Fitting a minibinder to a CinA C-terminal domain

A protein surface that mixes greasy and charged side chains poses an awkward chemical problem: a partner has to cover the first kind without stranding the second away from water. This site on a CinA C-terminal domain-containing protein from Lactobacillaceae offered just such a mixture, with tryptophan, isoleucine and proline among glutamates, asparagines, threonines and an arginine.

The target sequence: MTLEQKLVNELIKRHITITAAESLTAGQFQSTLGNVAGVSEVFEGGFVTYSNKVKEQLLNIPSEVIEENGVVSEPTAIWMANQARSIMKKDLGVSFTGVAGPDELEGNPAGTVWIGIAYGTQQTFAKEFHFSGERNAIRKASVDAGLQMALDAIHN

The starting binder, 66 residues long: MEEEDFTDEELEREIEELEREIPKDDEEARDILDFVQALKAAGTPSGKRHAIRVLRRALRELRRRR

Structure prediction before any mutation:
């Protein structure tokens, strides 16, 4: 059973709805959820916010959050996850911001990714990862980590 | 008046006071408190100022629903 099948099955069983805000993964997390038959029971849509401006415009993230902390950062990932959850009125928000490469960004080497979770009481947080490989490998690893983080969040 | 001038301790105190006014049995309010806790955990004065703004907006909106 794939990781996305496990997540979607648990979400349906528990009646938990999900959304996401994706930067470096460019919609791949949401597309991966879409591979699962029946996902429309728990997933209605989400965001691809590839630029700082779109994060500010679509997710209502204050510009100073990004200016002060950087776009690849714990606060930015937390804001992205919460704002997606709040705007879409879902139970669980998952966010992805990081450096797919090959160039670095904000002093962060390629493979630096923050993944945010917004869920329930005291389960809104972000986690930093350092993935290896080329651009597509980093994006795929980010998606897999986000699926696992979402599974872990709903099992607590 | 302006949370921009608050010390770190003043920011913490204001957050705690505002949190006490959020109804614990409101589901939307619980998501707000969860987000505020995440903003506080970053430990920066900027994160705490944003937490205050989030709480104040939430209290206005919750009161409007009555």
């Amino acid at each position: 059973m794939t990781l996305e099948q496990k997540l979607v099955n648990e979400l349906i069983k528990r009646h938990i709805t999900i959304t996401a805000a994706e930067s470096l993964t460019a919609g791949q997390f949401q597309s991966t959820l879409g591979n699962v038959a029946g996902v429309s029971e728990v997933f209605e849509g989400g965001f691809v916010t590839y630029s700082n401006k779109v994060k500010e415009q679509l997710l209502n993230i204050p510009s100073e959050v990004i200016e002060e902390n950087g776009v690849v950062s714990e606060p930015t990932a937390i804001w992205m996850a919460n704002q997606a959850r709040s705007i879409m009125k879902k139970d669980l928000g998952v966010s992805f911001t990081g450096v797919a490469g090959p160039d670095e960004l904000e002093g962060n080497p390629a493979g630096t990714v923050w993944i945010g979770i917004a869920y329930g009481t005291q389960q809104t947080f972000a986690k930093e990862f350092h993935f290896s490989g080329e651009r597509n490998a980093i994006r795929k690893a980010s998606v897999d980590a986000g699926l696992q983080m979402a599974l872990d969040a709903i099992h607590n | 008046m302006e949370e921009e001038d608050f010390t770190d301790e003043e920011l913490e105190r204001e957050i705690e006071e505002l949190e006490r006014e959020i109804p614990k049995d409101d589901e939307e309010a619980r998501d707000i408190l969860d987000f505020v806790q995440a903003l506080k955990a970053a430990g920066t004065p900027s994160g705490k100022r944003h937490a205050i703004r989030v709480l104040r907006r939430a209290l206005r909106e919750l009161r409007r629903r009555r």

All structures and outcomes described here were computed, and none was measured in a laboratory.

The binder initially met the target with its second and third helices. From the second, Phe35, Ala38 and Leu39 covered the target's Ile78 and Trp79, while Asp31 and Asp34 paired with its Arg85. From the third, His50 also lay against target Trp79, and Ser46 and Arg53 reached target Glu68 and Glu64. A script chose the mutations, and each variant was built on, and compared with, the running best.

The first variant put tyrosine in place of Leu39 and glutamine in place of Arg53, and was strongly disfavored by the calculation. Leu39 had rested on target Trp79, and Arg53 had formed a salt bridge with target Glu64. No reliable binding arrangement emerged, so crowding by the tyrosine and loss of the charge both remained possible causes.

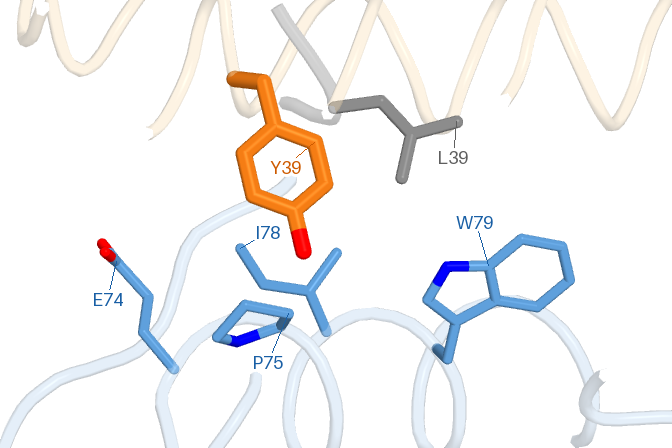
Tyrosine in place of Leu39 near target Ile78 and Trp79, with the old side chain gray, the new one orange and target residues blue. In every panel, a dashed line is a polar contact in that particular model; a bond that most other predictions lack is treated as absent in the text.

Asparagine in place of Asp31, with leucine in place of Asp34, was also heavily disfavored. The binder could no longer be placed with confidence. Both salt bridges to target Arg85 had depended on these acids, and leucine had no way to reproduce the side-chain hydrogen bonding of Asp34 to target Thr124.

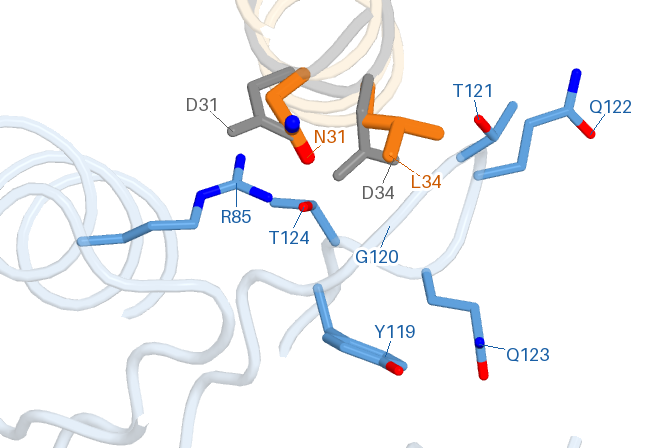
Asparagine in place of Asp31 and leucine in place of Asp34, laid onto the earlier pose near target Arg85 and Thr124.

With arginine in place of Ser46 and methionine in place of Val54, the calculation disfavored the design by a wide margin. Ser46 had hydrogen-bonded to target Glu68, while Val54 only grazed target Trp79. Arginine might seem a natural partner for glutamate, but the binder's position became uncertain, perhaps because one of the longer side chains lacked room.

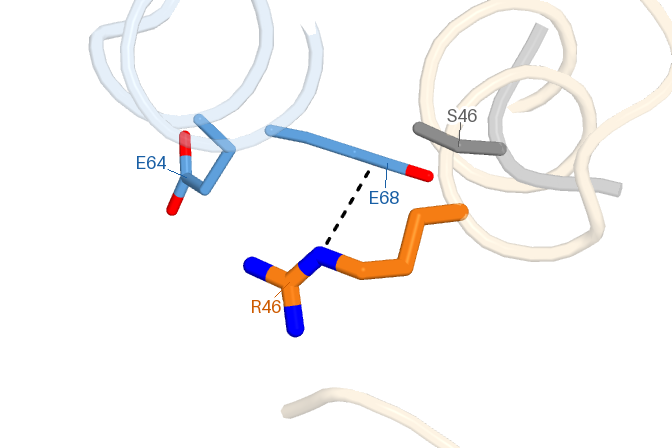
Arginine in place of Ser46, near target Glu64 and Glu68.

Next came glutamine in place of Phe35 and methionine in place of Leu39, a strongly disfavored pair. Phe35 had spread across target Ile78, Trp79 and Asn82, with Leu39 also on the tryptophan. No dependable model of the complex resulted, plausibly because a polar amide made a poor cover for that greasy patch.

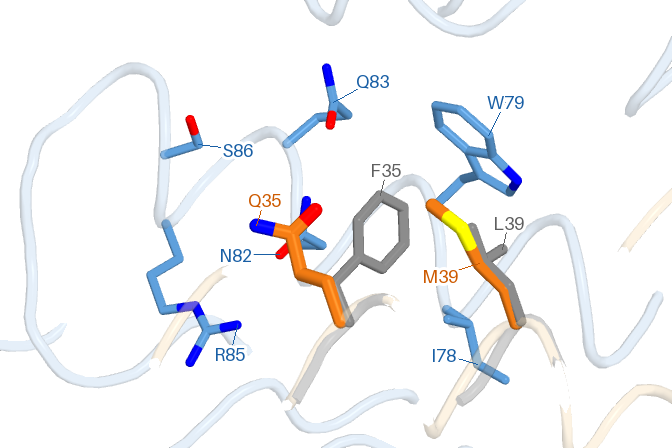
Glutamine in place of Phe35 and methionine in place of Leu39, laid onto the earlier pose near target Ile78, Trp79 and Asn82.

Glutamine in place of Glu27, together with glutamate in place of Asp31, was favored by the calculation and became the running best. Gln27 brushed target Thr121, where Glu27 had made no lasting contact. Glu31 still lay against target Arg85 but without the salt bridge, and binder Arg53 and His50 let go of target Glu64. These contacts did not explain the gain.

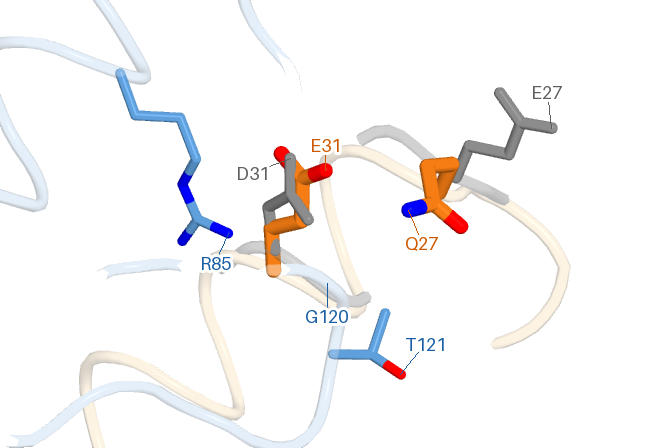
Glutamate in place of Asp31 and glutamine in place of Glu27, near target Arg85, Gly120 and Thr121.

Serine in place of Asp34 and alanine in place of Gly47 were strongly favored, and both were carried forward. Ser34, on the second helix, gave up the aspartate's hydrogen bonds to the target backbone but kept contact with target Thr121 and a hydrogen bond to target Thr124. On the third helix, Ala47 settled against target Pro75, where glycine had made no steady contact, and binder Thr44 and Ser46 gained hydrogen bonds to target Asn69. The new methyl group may have filled a gap and steadied its helix, while serine may have cost less to remove from water. Neither was tested alone.

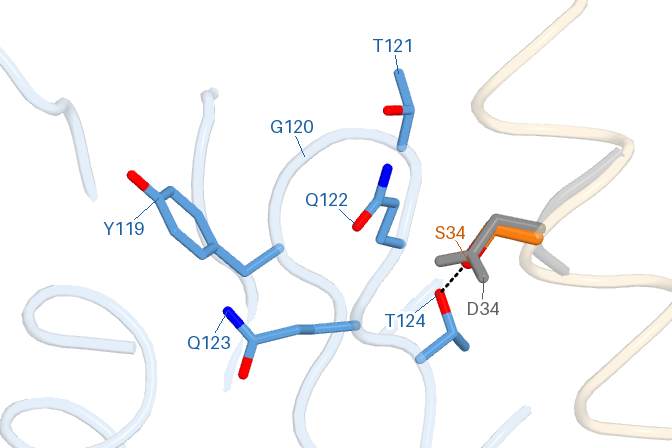
Serine in place of Asp34, near target Thr121, Gln122 and Thr124.

The calculation sharply disfavored glutamate in place of Phe35 with valine in place of Ala38. Both original residues had touched target Ile78, and the variant had no trustworthy pose. A charge on a nonpolar patch would be costly, and branched valine may have crowded the alanine's spot beside target Thr124.

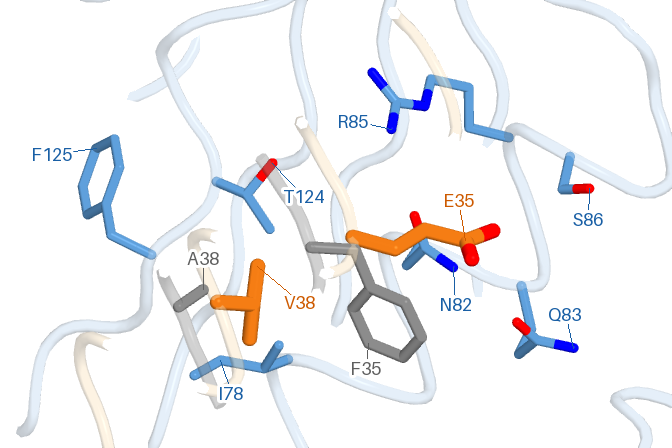
Glutamate in place of Phe35 and valine in place of Ala38, laid onto the earlier pose near target Ile78, Asn82 and Thr124.

Alanine in place of Phe35, combined with phenylalanine in place of His50, was strongly disfavored too. The binder adopted a different pose, in which Ala35 reached only target Trp79. Phe50 kept the target's Val65 and Trp79 but traded its Pro62 and Glu64 for Asn69 and Pro75. A new ring on the third helix apparently could not replace the one removed from the second.

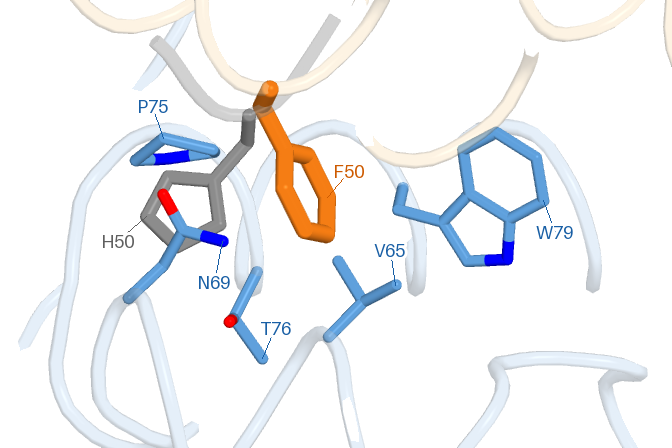
Phenylalanine in place of His50 near target Val65, Pro75 and Trp79, with the old binder laid onto the new pose.

Leucine in place of Arg30 and glutamate in place of Thr44 left the calculation essentially indifferent, and the running best stayed. Leu30 leaned on target Thr121 as arginine had. In the binder's loop, Glu44 lost threonine's hydrogen bond to target Asn69 and hardly reached it, suggesting that this bond was dispensable, unless the two effects canceled.

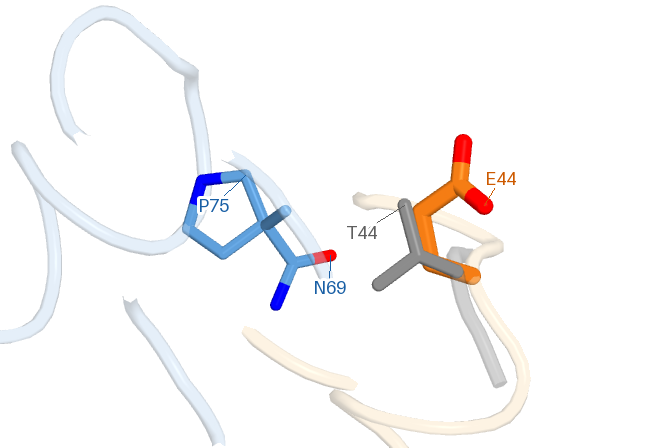
Glutamate in place of Thr44, near target Asn69 and Pro75.

A variant with arginine in place of Glu31 and isoleucine in place of Glu61 was heavily disfavored. Arg31 found a salt bridge with target Asp91, but also brought its positive charge close to target Arg85. Position 61 had no steady target contact before or after, making repulsion the likelier explanation.

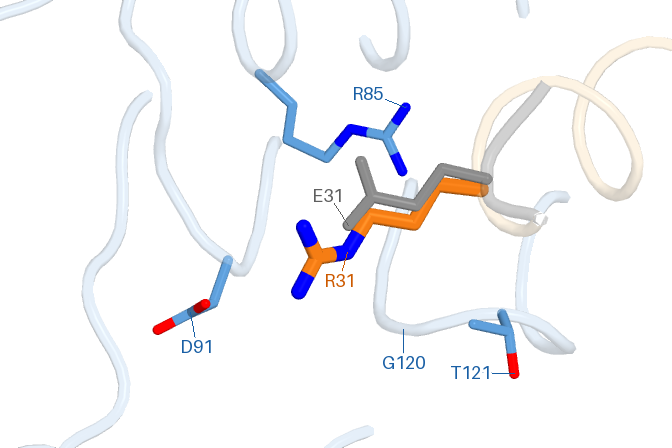
Arginine in place of Glu31, near target Arg85, Asp91 and Thr121.

Tyrosine in place of Phe35, alongside phenylalanine in place of Arg49, was disfavored by a large margin. The complex could not be modelled confidently. Tyrosine added only a hydroxyl, which may have lacked space or a partner near target Ile78 and Trp79, but the other mutation also removed the third helix's salt bridge to target Glu68.

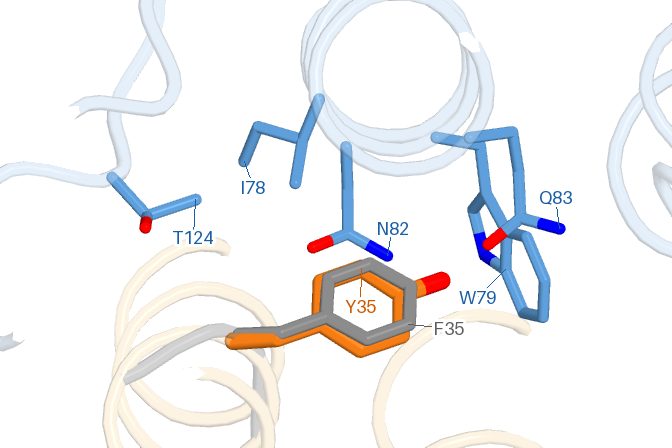
Tyrosine in place of Phe35, laid onto the earlier pose near target Ile78, Trp79 and Asn82.

The calculation strongly disfavored aspartate in place of Glu4 with leucine in place of Phe35. Position 4 sat in a loop and engaged the target in neither form. Leu35 retained target Trp79 and Asn82 but lost Ile78, and binder Ala47 slipped off target Pro75. This suggested that position 35 needed the breadth of the ring as well as its greasiness.

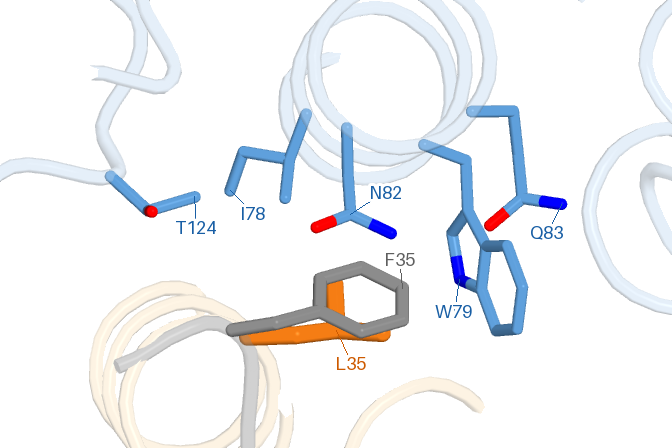
Leucine in place of Phe35, near target Ile78, Trp79 and Asn82.

Aspartate in place of Ser46 and serine in place of Ala47 were disfavored. Asp46 preserved serine's contacts with target Glu68 and Asn69, but Ser47 only skimmed target Pro75, and binder Arg49 lost its salt bridge to target Glu68. Placing one acid beside another, or making the proline's partner polar, could each have contributed.

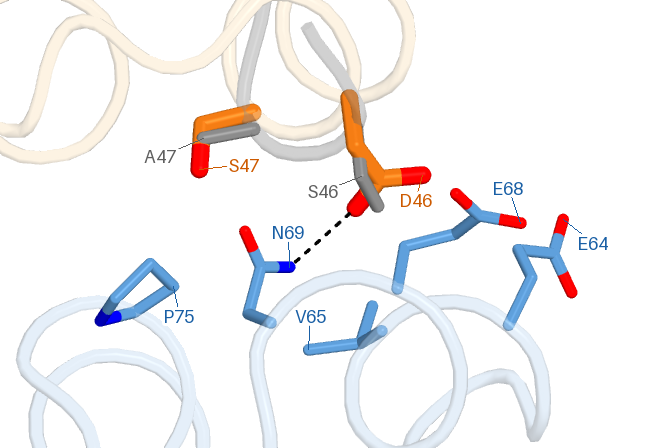
Aspartate in place of Ser46 and serine in place of Ala47, near target Glu68, Asn69 and Pro75.

Alanine in place of Ser46 plus leucine in place of His50 proved strongly disfavored. No convincing pose was found. The pair removed both the hydroxyl that bonded to target Asn69 and the ring that spanned target Pro62, Glu64, Val65 and Trp79, and added greasiness apparently did not compensate.

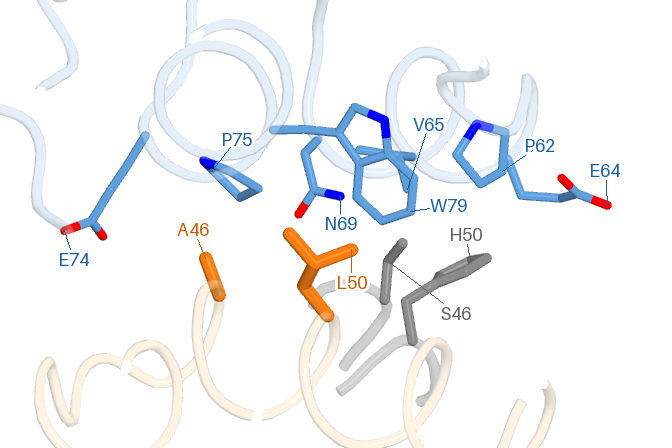
Leucine in place of His50 and alanine in place of Ser46, near target Pro62, Val65, Asn69 and Trp79.

When methionine went in place of Leu39 and threonine in place of Ser46, the calculation disfavored the result. Met39 reached beyond target Trp79 to Pro75 and Ile78, and binder His50 gained a hydrogen bond to target Glu64. However, Thr46 bonded to target Glu68 instead of Asn69, and binder Ala47 left target Pro75. The larger residues may have nudged the third helix from its seat.

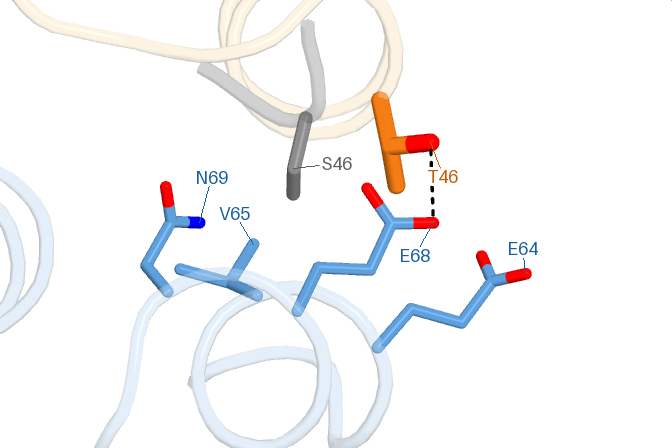
Threonine in place of Ser46, near target Glu64, Glu68 and Asn69.

Histidine in place of Ser34 with asparagine in place of Arg49 was heavily disfavored. His34 hydrogen-bonded to the backbone of target Thr121 and gave up the bond to target Thr124, while Asn49 offered nothing to replace the salt bridge with target Glu68. Either loss could have mattered.

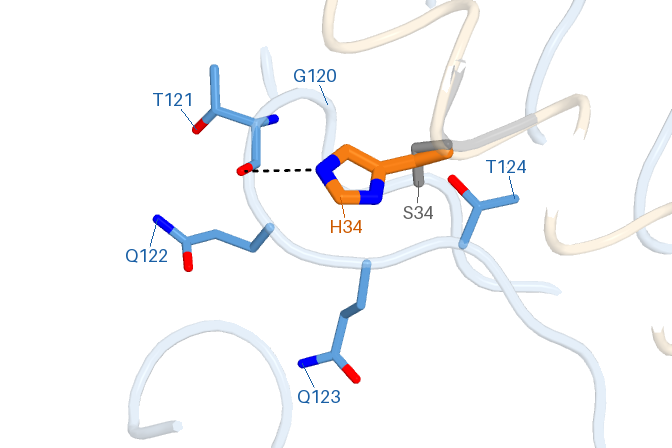
Histidine in place of Ser34, near target Thr121, Gln122 and Thr124.

Glycine in place of Glu31 and leucine in place of Ala47 were likewise strongly disfavored. Gly31 scarcely touched target Arg85, and glycine tends to loosen helices. Leu47 still met target Pro75, but its bulk may have pushed neighbors away: binder Ala42 lost contact with target Glu74, Thr44 its bond to target Asn69, and Ser46 its packing against target Glu68.

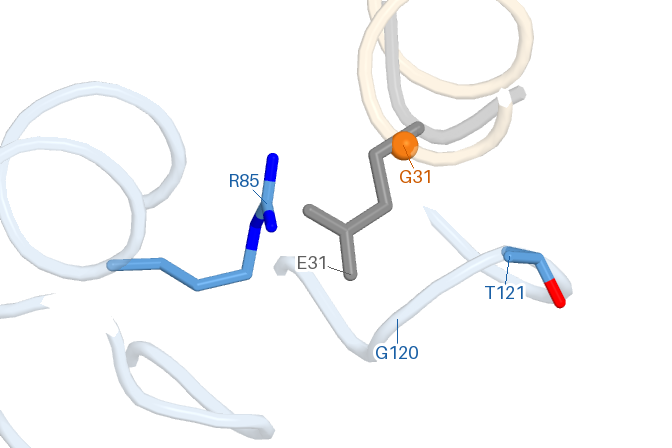
Glycine in place of Glu31, near target Arg85, Gly120 and Thr121.

Alanine in place of Glu16 and lysine in place of Gln37 were favored by the calculation, giving a new running best. Neither position, on the first and second helices respectively, made steady target contact before or after. Any explanation was therefore indirect, such as better helix stability or a less negative binder facing an acidic site.

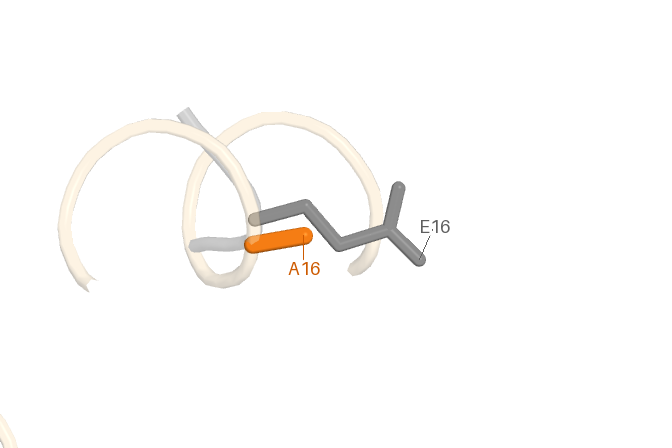
Alanine in place of Glu16, with no target residue close enough to be drawn.

Glutamate in place of Gln27 and aspartate in place of Glu31 restored the starting residues there, and the calculation strongly disfavored the reversal. Asp31 regained its salt bridge with target Arg85, while Glu27 lost glutamine's light touch on target Gly120 and Thr121. The contacts again explained little, but the preference for Gln27 with Glu31 had now appeared in both directions.

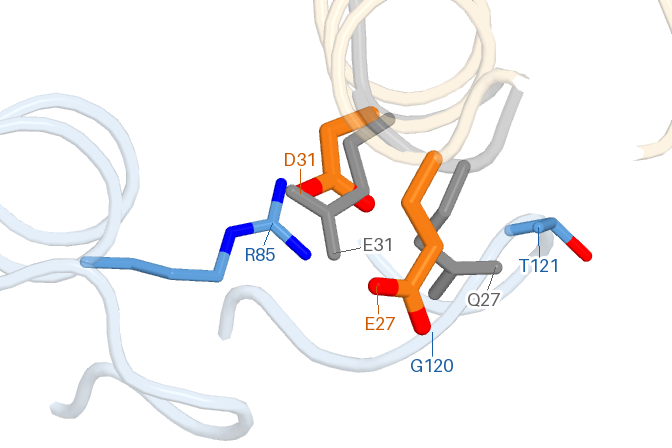
Aspartate in place of Glu31 and glutamate in place of Gln27, near target Arg85, Gly120 and Thr121.

The overall best design carried Ala16, Gln27, Glu31, Ser34, Lys37 and Ala47. It was strongly favored over the start, with a confidently predicted interface.

Its sequence: MEEEDFTDEELEREIAELEREIPKDDQEAREILSFVKALKAAGTPSAKRHAIRVLRRALRELRRRR

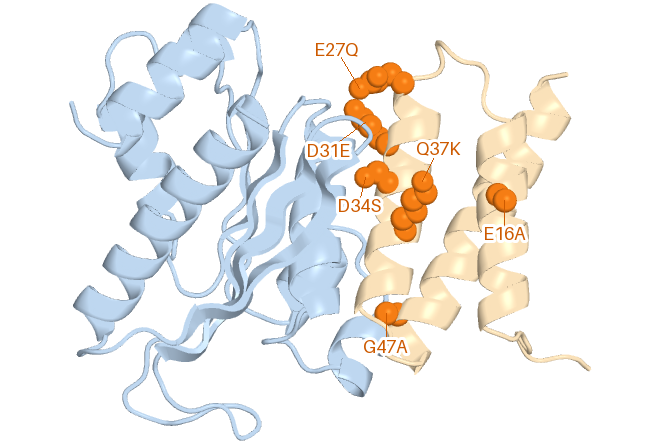
The whole final complex, with the target pale blue, the binder pale orange and side chains that differ from the start as orange spheres.

Because mutations came in pairs, the lessons for individual positions remained inferences. The predictions favored a nonpolar core over target Ile78 and Trp79, built from binder Phe35, Ala38 and Leu39, with His50 extending it to target Pro62 and Val65. Every variant that replaced Phe35 was strongly disfavored, even with leucine or tyrosine.

Around that core, the predictions favored small side chains: alanine at binder position 47 against target Pro75, and serines at 34 and 46 to hydrogen-bond with target Thr124 and Asn69. At the rim, the best design set Glu31, accompanied by Gln27, against target Arg85, and paired Arg49 and Arg53 with target Glu68 and Glu64. The things to avoid, by these predictions, were positive charge beside target Arg85, extra bulk at the small binder positions, and the assumption that one more salt bridge would make a better design.